A tryptophan in a loop, with two prolines close by, is the most distinctive residue of the site on this ankyrin repeat domain-containing protein from Bradyrhizobium. The binder is an antibody Fv. Every complex described here is a computed model, and every outcome is a prediction drawn from such models, not a measurement.

Target: MGRGAKTQLWHEAALGLMEAIARRVKATPSLRGTHLSGPFWNACHGGQLAAAQYLFARGADLDWPAPWSGQTPLDIAEQAGRSNVVAWLLENGAIHGKRSG

Starting Fv: VH: DVQLQESGPSLVKPSQTLSLTCSVTGDSISNKSFSWIRKFPGNRLEYMGYVLLTGETGYNPSLKSRISITRDTSKNQYYLDLNSVTTEDTATYYCANRFLKYWGQGTLVTVSA VL: DIVLTQSPATLSVTPGNSVSLSCRASQSIDYMLHWYQQKSHESPRLLIKYASIRESGIPSRFRGRGRGTRFRLSINSVETEDFGMYFCQQDYSEIDTFGGGTKLEIK

This is the structural model for those sequences.
């Protein structure tokens, strides 16, 4: 998978640019399944419910722990105050990330 | 919470179709994706395929056109059909969620004349 | 297909000692490798996801590391409940694959 396409999807997901997201996923076969988990995490960080739902439907991991922090989509959506995304994540059984202690 | 349970025949004759059901309780499957996995005698695991919440499927090439994974959201069930079985398809069959965290208990299917 | 090769096939250990299990991928799978434990008559149990993140409820004596093609699962101070089969699994490709397993048994 090319870093450029995933990097762009990462940013588009945070901004909720649905036409761009859909176009990129359809054009890039490697952007599927678990590979969508980073962009999904960032859609949740950006409060972008439609983007999050789109990426989740295509195999993103609901509880993907960000490699740099261990925070899940639920953790970061709560931290960022994204109430609509938090509600949706909880409805789908999302969990918080592992605590260090 | 979420529980998965495989059901179906424990004995199937060669050349027949093996049909299994995965019943899900504790959550709706309408917004979930699932997988089928099997374990052969000798402890080898094989990922068979998946169905996404969109209905899109993906299958292990080793199973080619013999495999079909379907679902019925009104019954909260997933299905596995494996055509033209041979004794080499004898295995314990598992259903699991997409990320292989929640597994059914497994059902042993023996293919024997 | 991405082949995962686990070694050793069998590992005998006295409880209290530490062990390391190896999983090698035939091509880079980045961090998309996961570890499972399976005891007799049980379903597989997810231990480590994404190479190094312990699943909820997994004891801290289980630690994973690696990236690319080489991965290890360490178990510090093995306990009697730890004996059983260990599998690595990748989901980098569309169709997941599993390693052949390592049997951890009492010495």
């Amino acid at each position: 998978m090319g870093r450029g396409a995933k990097t762009q999807l990462w940013h588009e997901a945070a901004l909720g640019l649905m036409e761009a997201i859909a176009r990129r996923v359809k054009a890039t076969p490697s952007l599927r399944g678990t590979h969508l988990s980073g962009p999904f995490w960032n859609a949740c960080h950006g409060g972008q419910l439609a983007a999050a739902q789109y990426l989740f439907a295509r195999g993103a991991d609901l509880d993907w722990p960000a490699p740099w922090s261990g925070q899940t989509p639920l953790d970061i959506a709560e931290q960022a105050g994204r109430s609509n995304v938090v509600a949706w994540l909880l409805e789908n059984g999302a969990i918080h990330g592992k605590r260090s202690g | 919470d979420v529980q998965l349970q495989e059901s179906g025949p424990s004995l199937v004759k060669p050349s027949q179709t093996l049909s299994l059901t995965c019943s899900v309780t504790g959550d709706s499957i309408s917004n979930k994706s699932f997988s089928w996995i099997r374990k052969f005698p000798g402890n080898r695991l094989e990922y068979m395929g998946y169905v996404l919440l969109t209905g899109e499927t993906g299958y292990n090439p080793s199973l080619k056109s013999r495999i079909s994974i379907t679902r019925d959201t009104s019954k909260n069930q997933y299905y596995l059909d494996l055509n033209s079985v041979t004794t080499e398809d004898t295995a314990t069959y598992y259903c699991a969620n997409r990320f292989l965290k929640y597994w059914g208990q497994g059902t042993l299917v023996t293919v024997s004349a | 297909d991405i082949v995962l090769t686990q070694s050793p096939a069998t590992l005998s250990v006295t409880p209290g000692n530490s062990v390391s299990l190896s999983c090698r991928a035939s091509q880079s799978i980045d961090y998309m490798l996961h570890w499972y434990q399976q005891k007799s008559h049980e379903s597989p149990r997810l231990l480590i996801k994404y190479a190094s993140i312990r699943e909820s409820g997994i004891p801290s004596r289980f630690r994973g590391r690696g990236r690319g093609t080489r991965f290890r699962l360490s178990i510090n101070s093995v306990e009697t409940e730890d004996f059983g089969m260990y599998f690595c699994q990748q989901d980098y490709s569309e169709i997941d694959t599993f390693g052949g397993g390592t049997k951890l048994e009492i010495k």

Numbering runs sequentially along each chain, not by an antibody scheme. Binder residues carry VH or VL, and unprefixed residues are the target's.

At the start, VL Y31 and VL Y50 rest against the tryptophan, W64, and VL Y50 also hydrogen-bonds to D61. R32 forms salt bridges with VH E56 and VL E94 and a hydrogen bond with VH Y50. CDR-H2 covers the helical residues F56, A57 and R58, while CDR-L1 and CDR-L3 meet T34 and H35. Each step builds on the running best, initially this Fv.

Step 1, VH K32F, VH Y50W and VH L53V, is expected to reduce affinity sharply. The Fv no longer settles into a reliable pose. Tryptophan lacks the hydroxyl that VH Y50 offers R32, a possible cause, though the replacements near N92 and F56 may contribute.

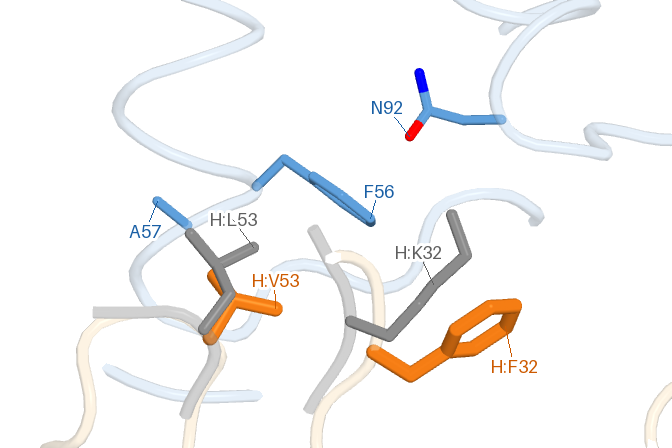
VH L53V and VH K32F near F56, A57 and N92, with old side chains gray, new ones orange and target residues blue. In every panel, a dashed line is a polar contact in that particular model; the text follows the consensus of the predictions, so the two can differ.

Step 2 combines VH L52F, VH L53H and VL M32E, and is predicted to be strongly deleterious. Rings replace the leucines lying on F56, A57 and R58, and a charge replaces the methionine on T34 and H35. No dependable model emerges to separate these effects.

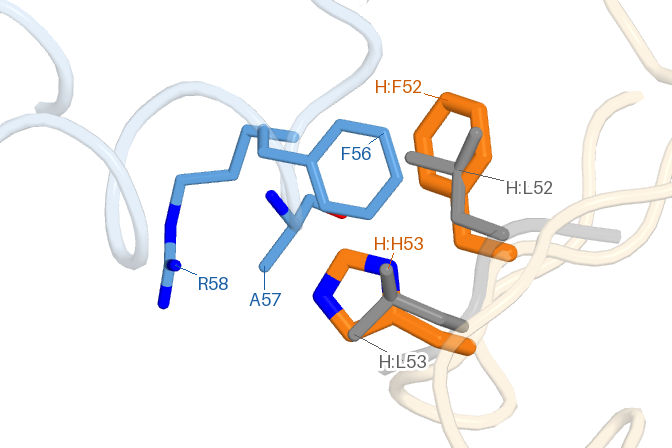
VH L53H and VH L52F, overlaid on the earlier pose beside F56, A57 and R58.

Step 3, VH E56F alone, is expected to hurt badly. Phenylalanine cannot make this CDR-H2 glutamate's salt bridge to R32, and the binding mode becomes uncertain.

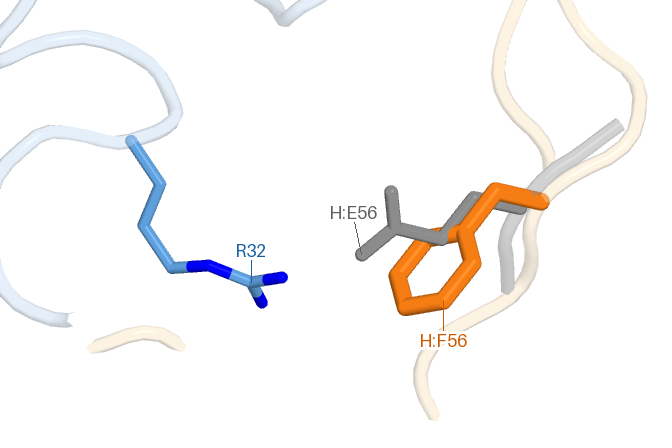
VH E56F, overlaid on the earlier pose beside R32.

Step 4, VH E56Q, is predicted to bind far more weakly, again without a clear pose. Glutamine keeps roughly the size and shape of glutamate, so the negative charge facing R32 is probably what matters.

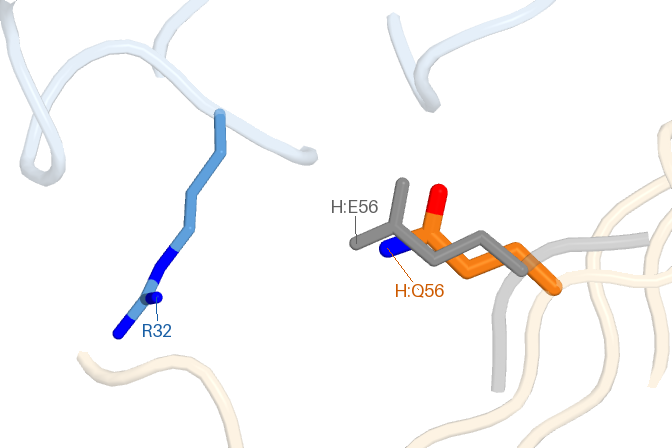
VH E56Q beside R32.

Step 5, VL Y50F, is expected to reduce affinity greatly. The ring that lies on T34, W64 and P65 is retained, yet the Fv cannot be placed with confidence. Only the hydroxyl is removed, which suggests that its hydrogen bond to D61 anchors CDR-L2.

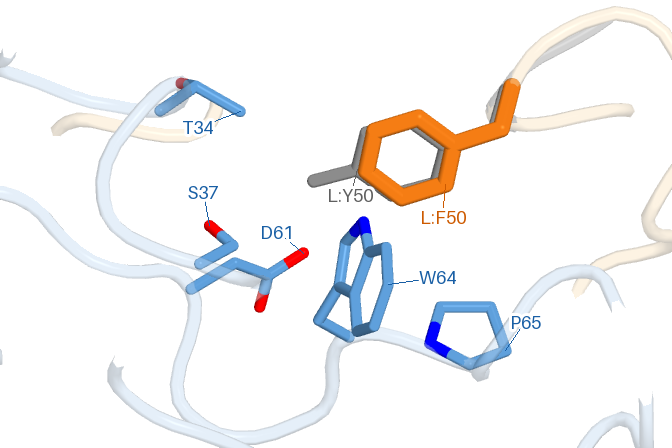
VL Y50F on the earlier pose, among T34, D61, W64 and P65.

Step 6 brings VH L52V, VH L53F and VH T54R, and is predicted to be highly deleterious. These neighbours previously cover F56, A57 and R58. Altered shape or a positive charge near R58 could be responsible, but the model is too uncertain to tell.

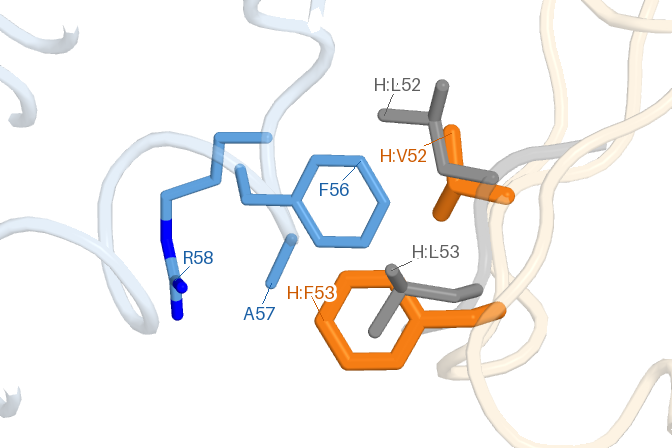
VH L53F and VH L52V on the earlier pose, by F56, A57 and R58.

Step 7, VH N31F, VH L53V and VL E94Q, is predicted to be about neutral and is not kept. VH F31 only grazes F56 and N92, as the asparagine does. The valine holds A57 but leaves F56, while VH T54 gains R58. VL Q94 gives up the salt bridge to R32, so that bridge seems more dispensable than the one from VH E56, unless the other replacements compensate.

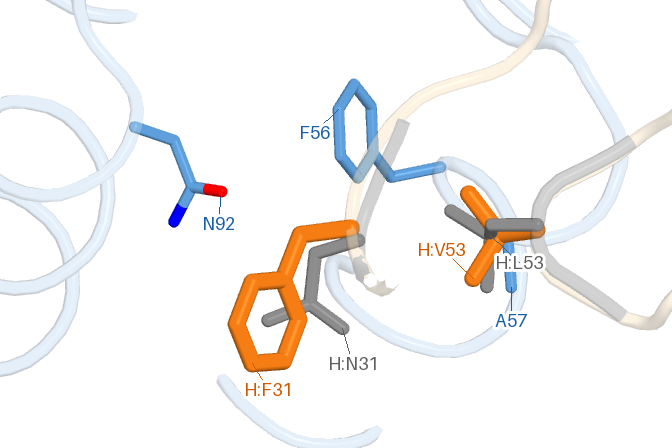
VH L53V and VH N31F near F56, A57 and N92.

Step 8, with VH K32S, VH T54Y and VL I53M, is expected to hurt severely. No trustworthy complex results. Tyrosine may be too large for the threonine's place on A57, or flexible methionine may fit P65 less well than isoleucine.

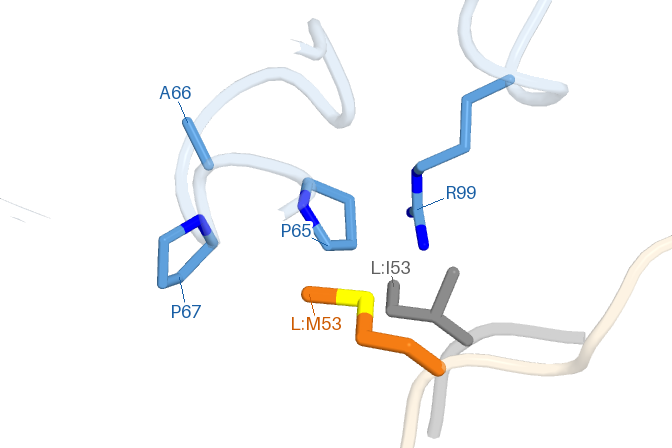
VL I53M near P65, A66, P67 and R99.

Step 9, VH K32R, VH L52I and VL Y31K, is predicted to bind much more weakly. The pose is unresolved. Removing the CDR-L1 ring from W64 is a plausible cost, but the side chains at R58 and near N92 change too.

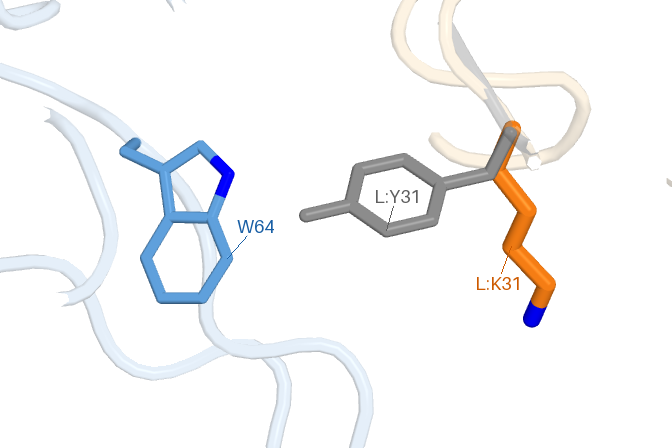
VL Y31K, overlaid on the earlier pose beside W64.

In step 10, VH L53F, VH K101A and VL Y50L are expected to reduce affinity steeply. Leucine cannot supply the hydrogen bond to D61, echoing step 5, and phenylalanine may crowd F56 and A57. Neither idea can be checked, because the placement is unreliable.

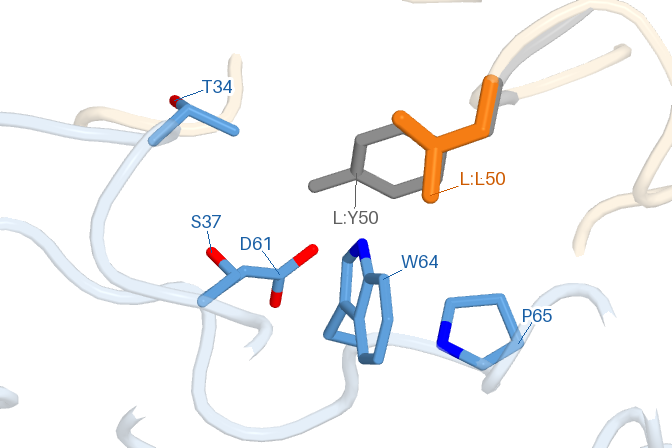
VL Y50L on the earlier pose, among T34, D61, W64 and P65.

Step 11 pairs VH F34W with VL M32Y and is expected to enhance affinity. The tyrosine keeps the methionine's contacts with T34 and H35 and adds a hydrogen bond to K6. VH position 34 makes no lasting target contact before or after, but nearby VH K32 now leans on F56 and hydrogen-bonds to the N92 backbone, perhaps because CDR-H1 shifts. T34 loses its contact with VL Y50 and its hydrogen bond with VL D91. Either replacement could account for the gain, and both enter the running best.

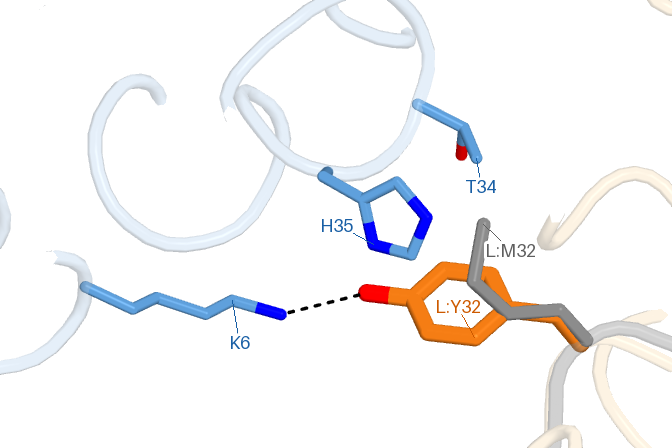
VL M32Y beside K6, T34 and H35.

Step 12, VH L53V alone, is predicted to be beneficial and is carried forward. As in step 7, valine stays on A57 and releases F56, while VH T54 reaches R58. A shorter, beta-branched side chain may let CDR-H2 sit more snugly on the helix.

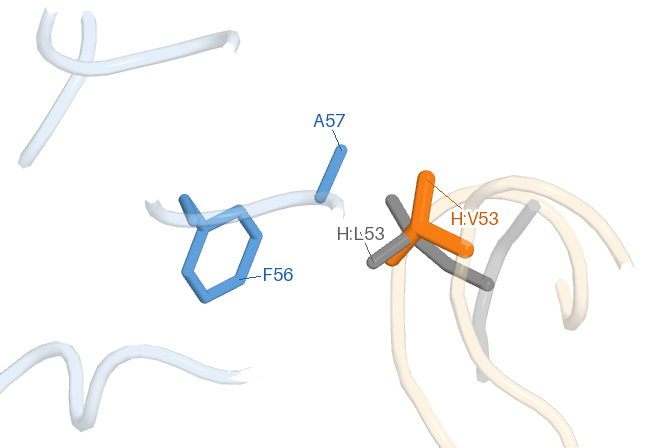
VH L53V beside F56 and A57.

Step 13, VH L52Y with VL Y50M, is expected to hurt greatly. A large ring replaces the leucine on R58, and the hydroxyl serving D61 disappears. Either could explain why no convincing pose remains.

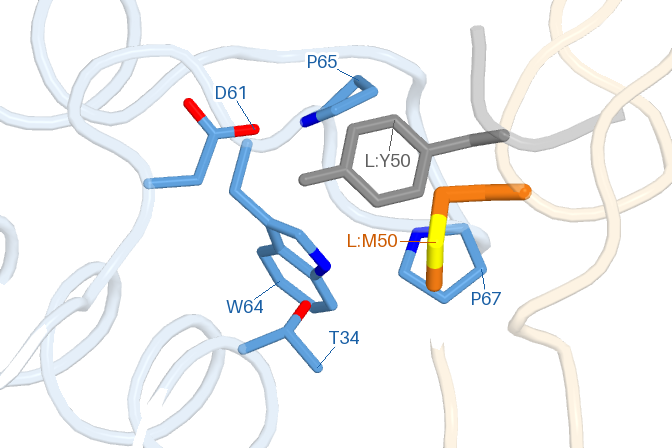
VL Y50M among T34, D61, W64, P65 and P67.

Step 14, VL Y50M, VL R54Q and VL Y92R, is predicted to bind more weakly. Methionine lies along W64, P65 and P67 but forfeits the hydrogen bond to D61, which pairs with VL K49 instead. Glutamine turns a like-charge encounter with K98 into a hydrogen bond, and VL R92 preserves the packing and backbone hydrogen bond at H35. VL Y31 slips off W64 and VL Y32 off H35. The new polar contacts may cushion these losses without repaying them.

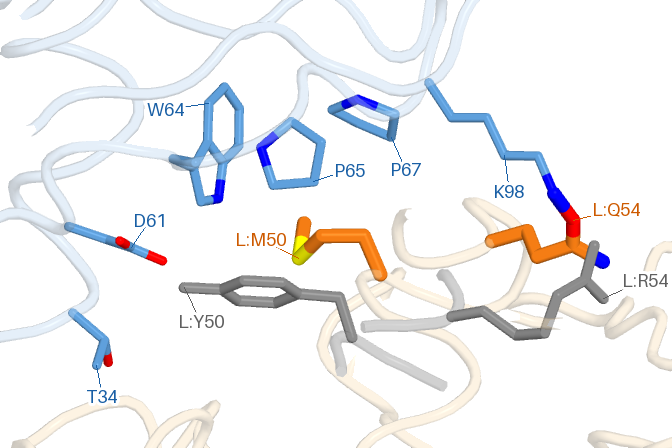
VL Y50M and VL R54Q near D61, W64, P65, P67 and K98.

Step 15, VH V53I, VL I53V and VL E94D, is predicted to bind more tightly and becomes the running best. VH I53 regains F56 while keeping A57 and a beta branch. The shorter VL V53 still meets P65, and VL D94 still pairs with R32. The hydrogen bond from VH Y50 to R32 reappears, and VL R54 no longer sits close to K98. The benefit cannot be assigned to any one replacement.

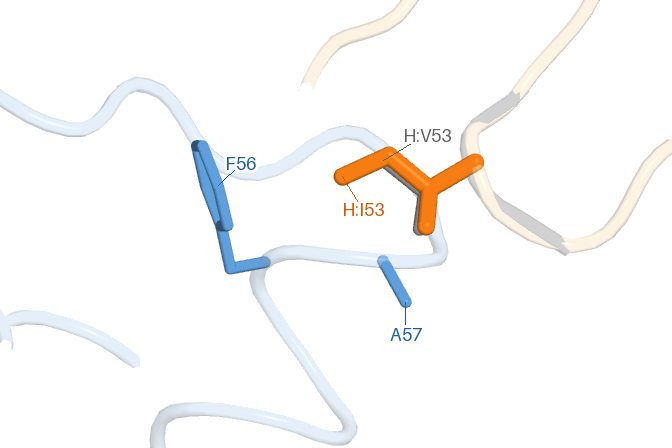
VH V53I beside F56 and A57.

In step 16, VH S33Y, VL Y31I and VL Y32H are predicted to be strongly deleterious. Where serine only brushes A57, VH Y33 contacts F56 and G59 and hydrogen-bonds to the backbones of F56 and A60. However, VL I31 keeps P67 but loses W64, and VL H32 hydrogen-bonds to T34 but loses H35. The broad CDR-L1 tyrosines may be worth more than the added hydrogen bonds.

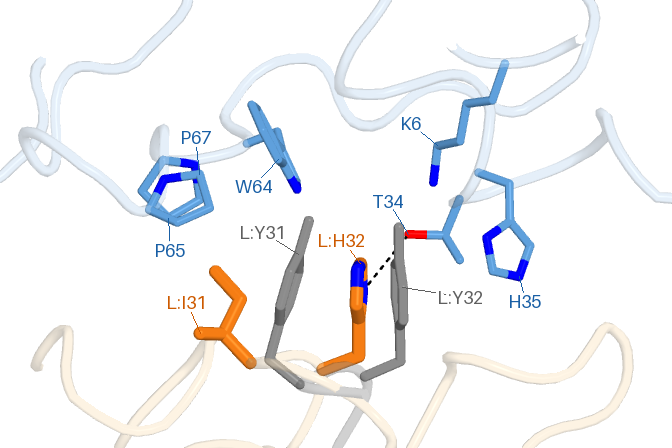
VL Y32H and VL Y31I near T34, H35, W64 and P67.

Step 17, VL Y31R with VL Y32M, is expected to reduce affinity drastically. The rings covering W64, P67, T34 and H35 are gone, and the pose is in doubt. Methionine is tolerated in the starting Fv, so suspicion falls mainly on VL Y31R.

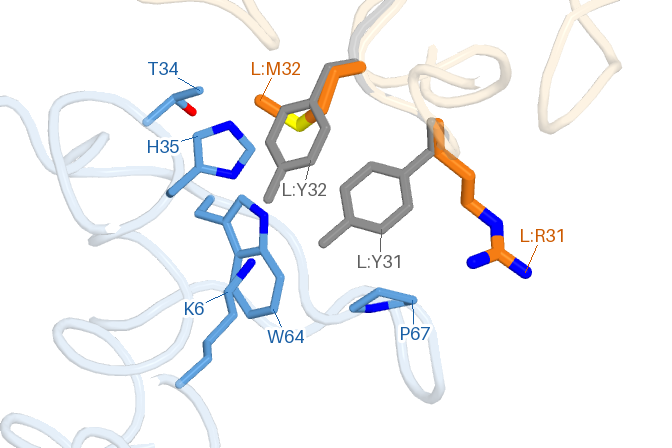
VL Y32M and VL Y31R on the earlier pose, by T34, H35, W64 and P67.

Step 18, VL D91S, is predicted to be roughly neutral and is not adopted. Aspartate rests on T34 whereas serine scarcely reaches it, suggesting that this CDR-L3 contact contributes little.

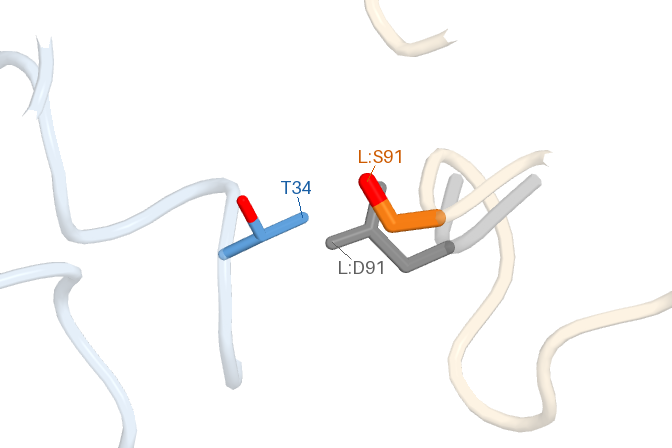
VL D91S beside T34.

The overall best is the design from step 15, which carries VH F34W, VH L53I, VL M32Y, VL I53V and VL E94D. It is predicted to bind far more tightly than the starting Fv, through a confidently modelled interface.

Final Fv: VH: DVQLQESGPSLVKPSQTLSLTCSVTGDSISNKSWSWIRKFPGNRLEYMGYVLITGETGYNPSLKSRISITRDTSKNQYYLDLNSVTTEDTATYYCANRFLKYWGQGTLVTVSA VL: DIVLTQSPATLSVTPGNSVSLSCRASQSIDYYLHWYQQKSHESPRLLIKYASVRESGIPSRFRGRGRGTRFRLSINSVETEDFGMYFCQQDYSDIDTFGGGTKLEIK

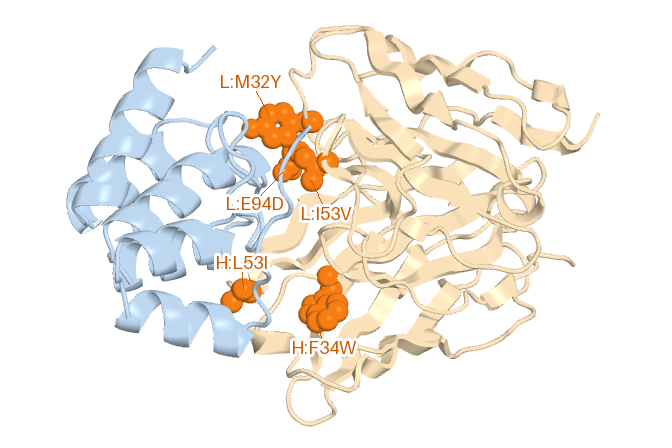
The final complex, with the target pale blue, the binder pale orange and side chains that differ from the start as orange spheres.

For this target, the predictions most clearly favor two polar anchors, each tested by single replacement: a negative charge at VH 56 for R32, and a tyrosine at VL 50 that hydrogen-bonds to D61 while covering W64 and P65. They also favor a beta-branched aliphatic residue at VH 53, against A57.

Evidence from combined replacements is less direct. It supports tyrosine at VL 31 for W64 and P67, and tyrosine at VL 32 for T34 and H35, the latter together with tryptophan at VH 34. Leucine at VH 52 and threonine at VH 54 appear to suit the helix, as valine or isoleucine at VL 53 suits P65. VH Y50 and an acid at VL 94 complete the surroundings of R32, although VL 94, like VL 91, looks more forgiving.

The predictions argue against neutralizing VH 56, removing the VL 50 hydroxyl, taking the ring from VL 31, or putting aromatic bulk at VH 52 to 54.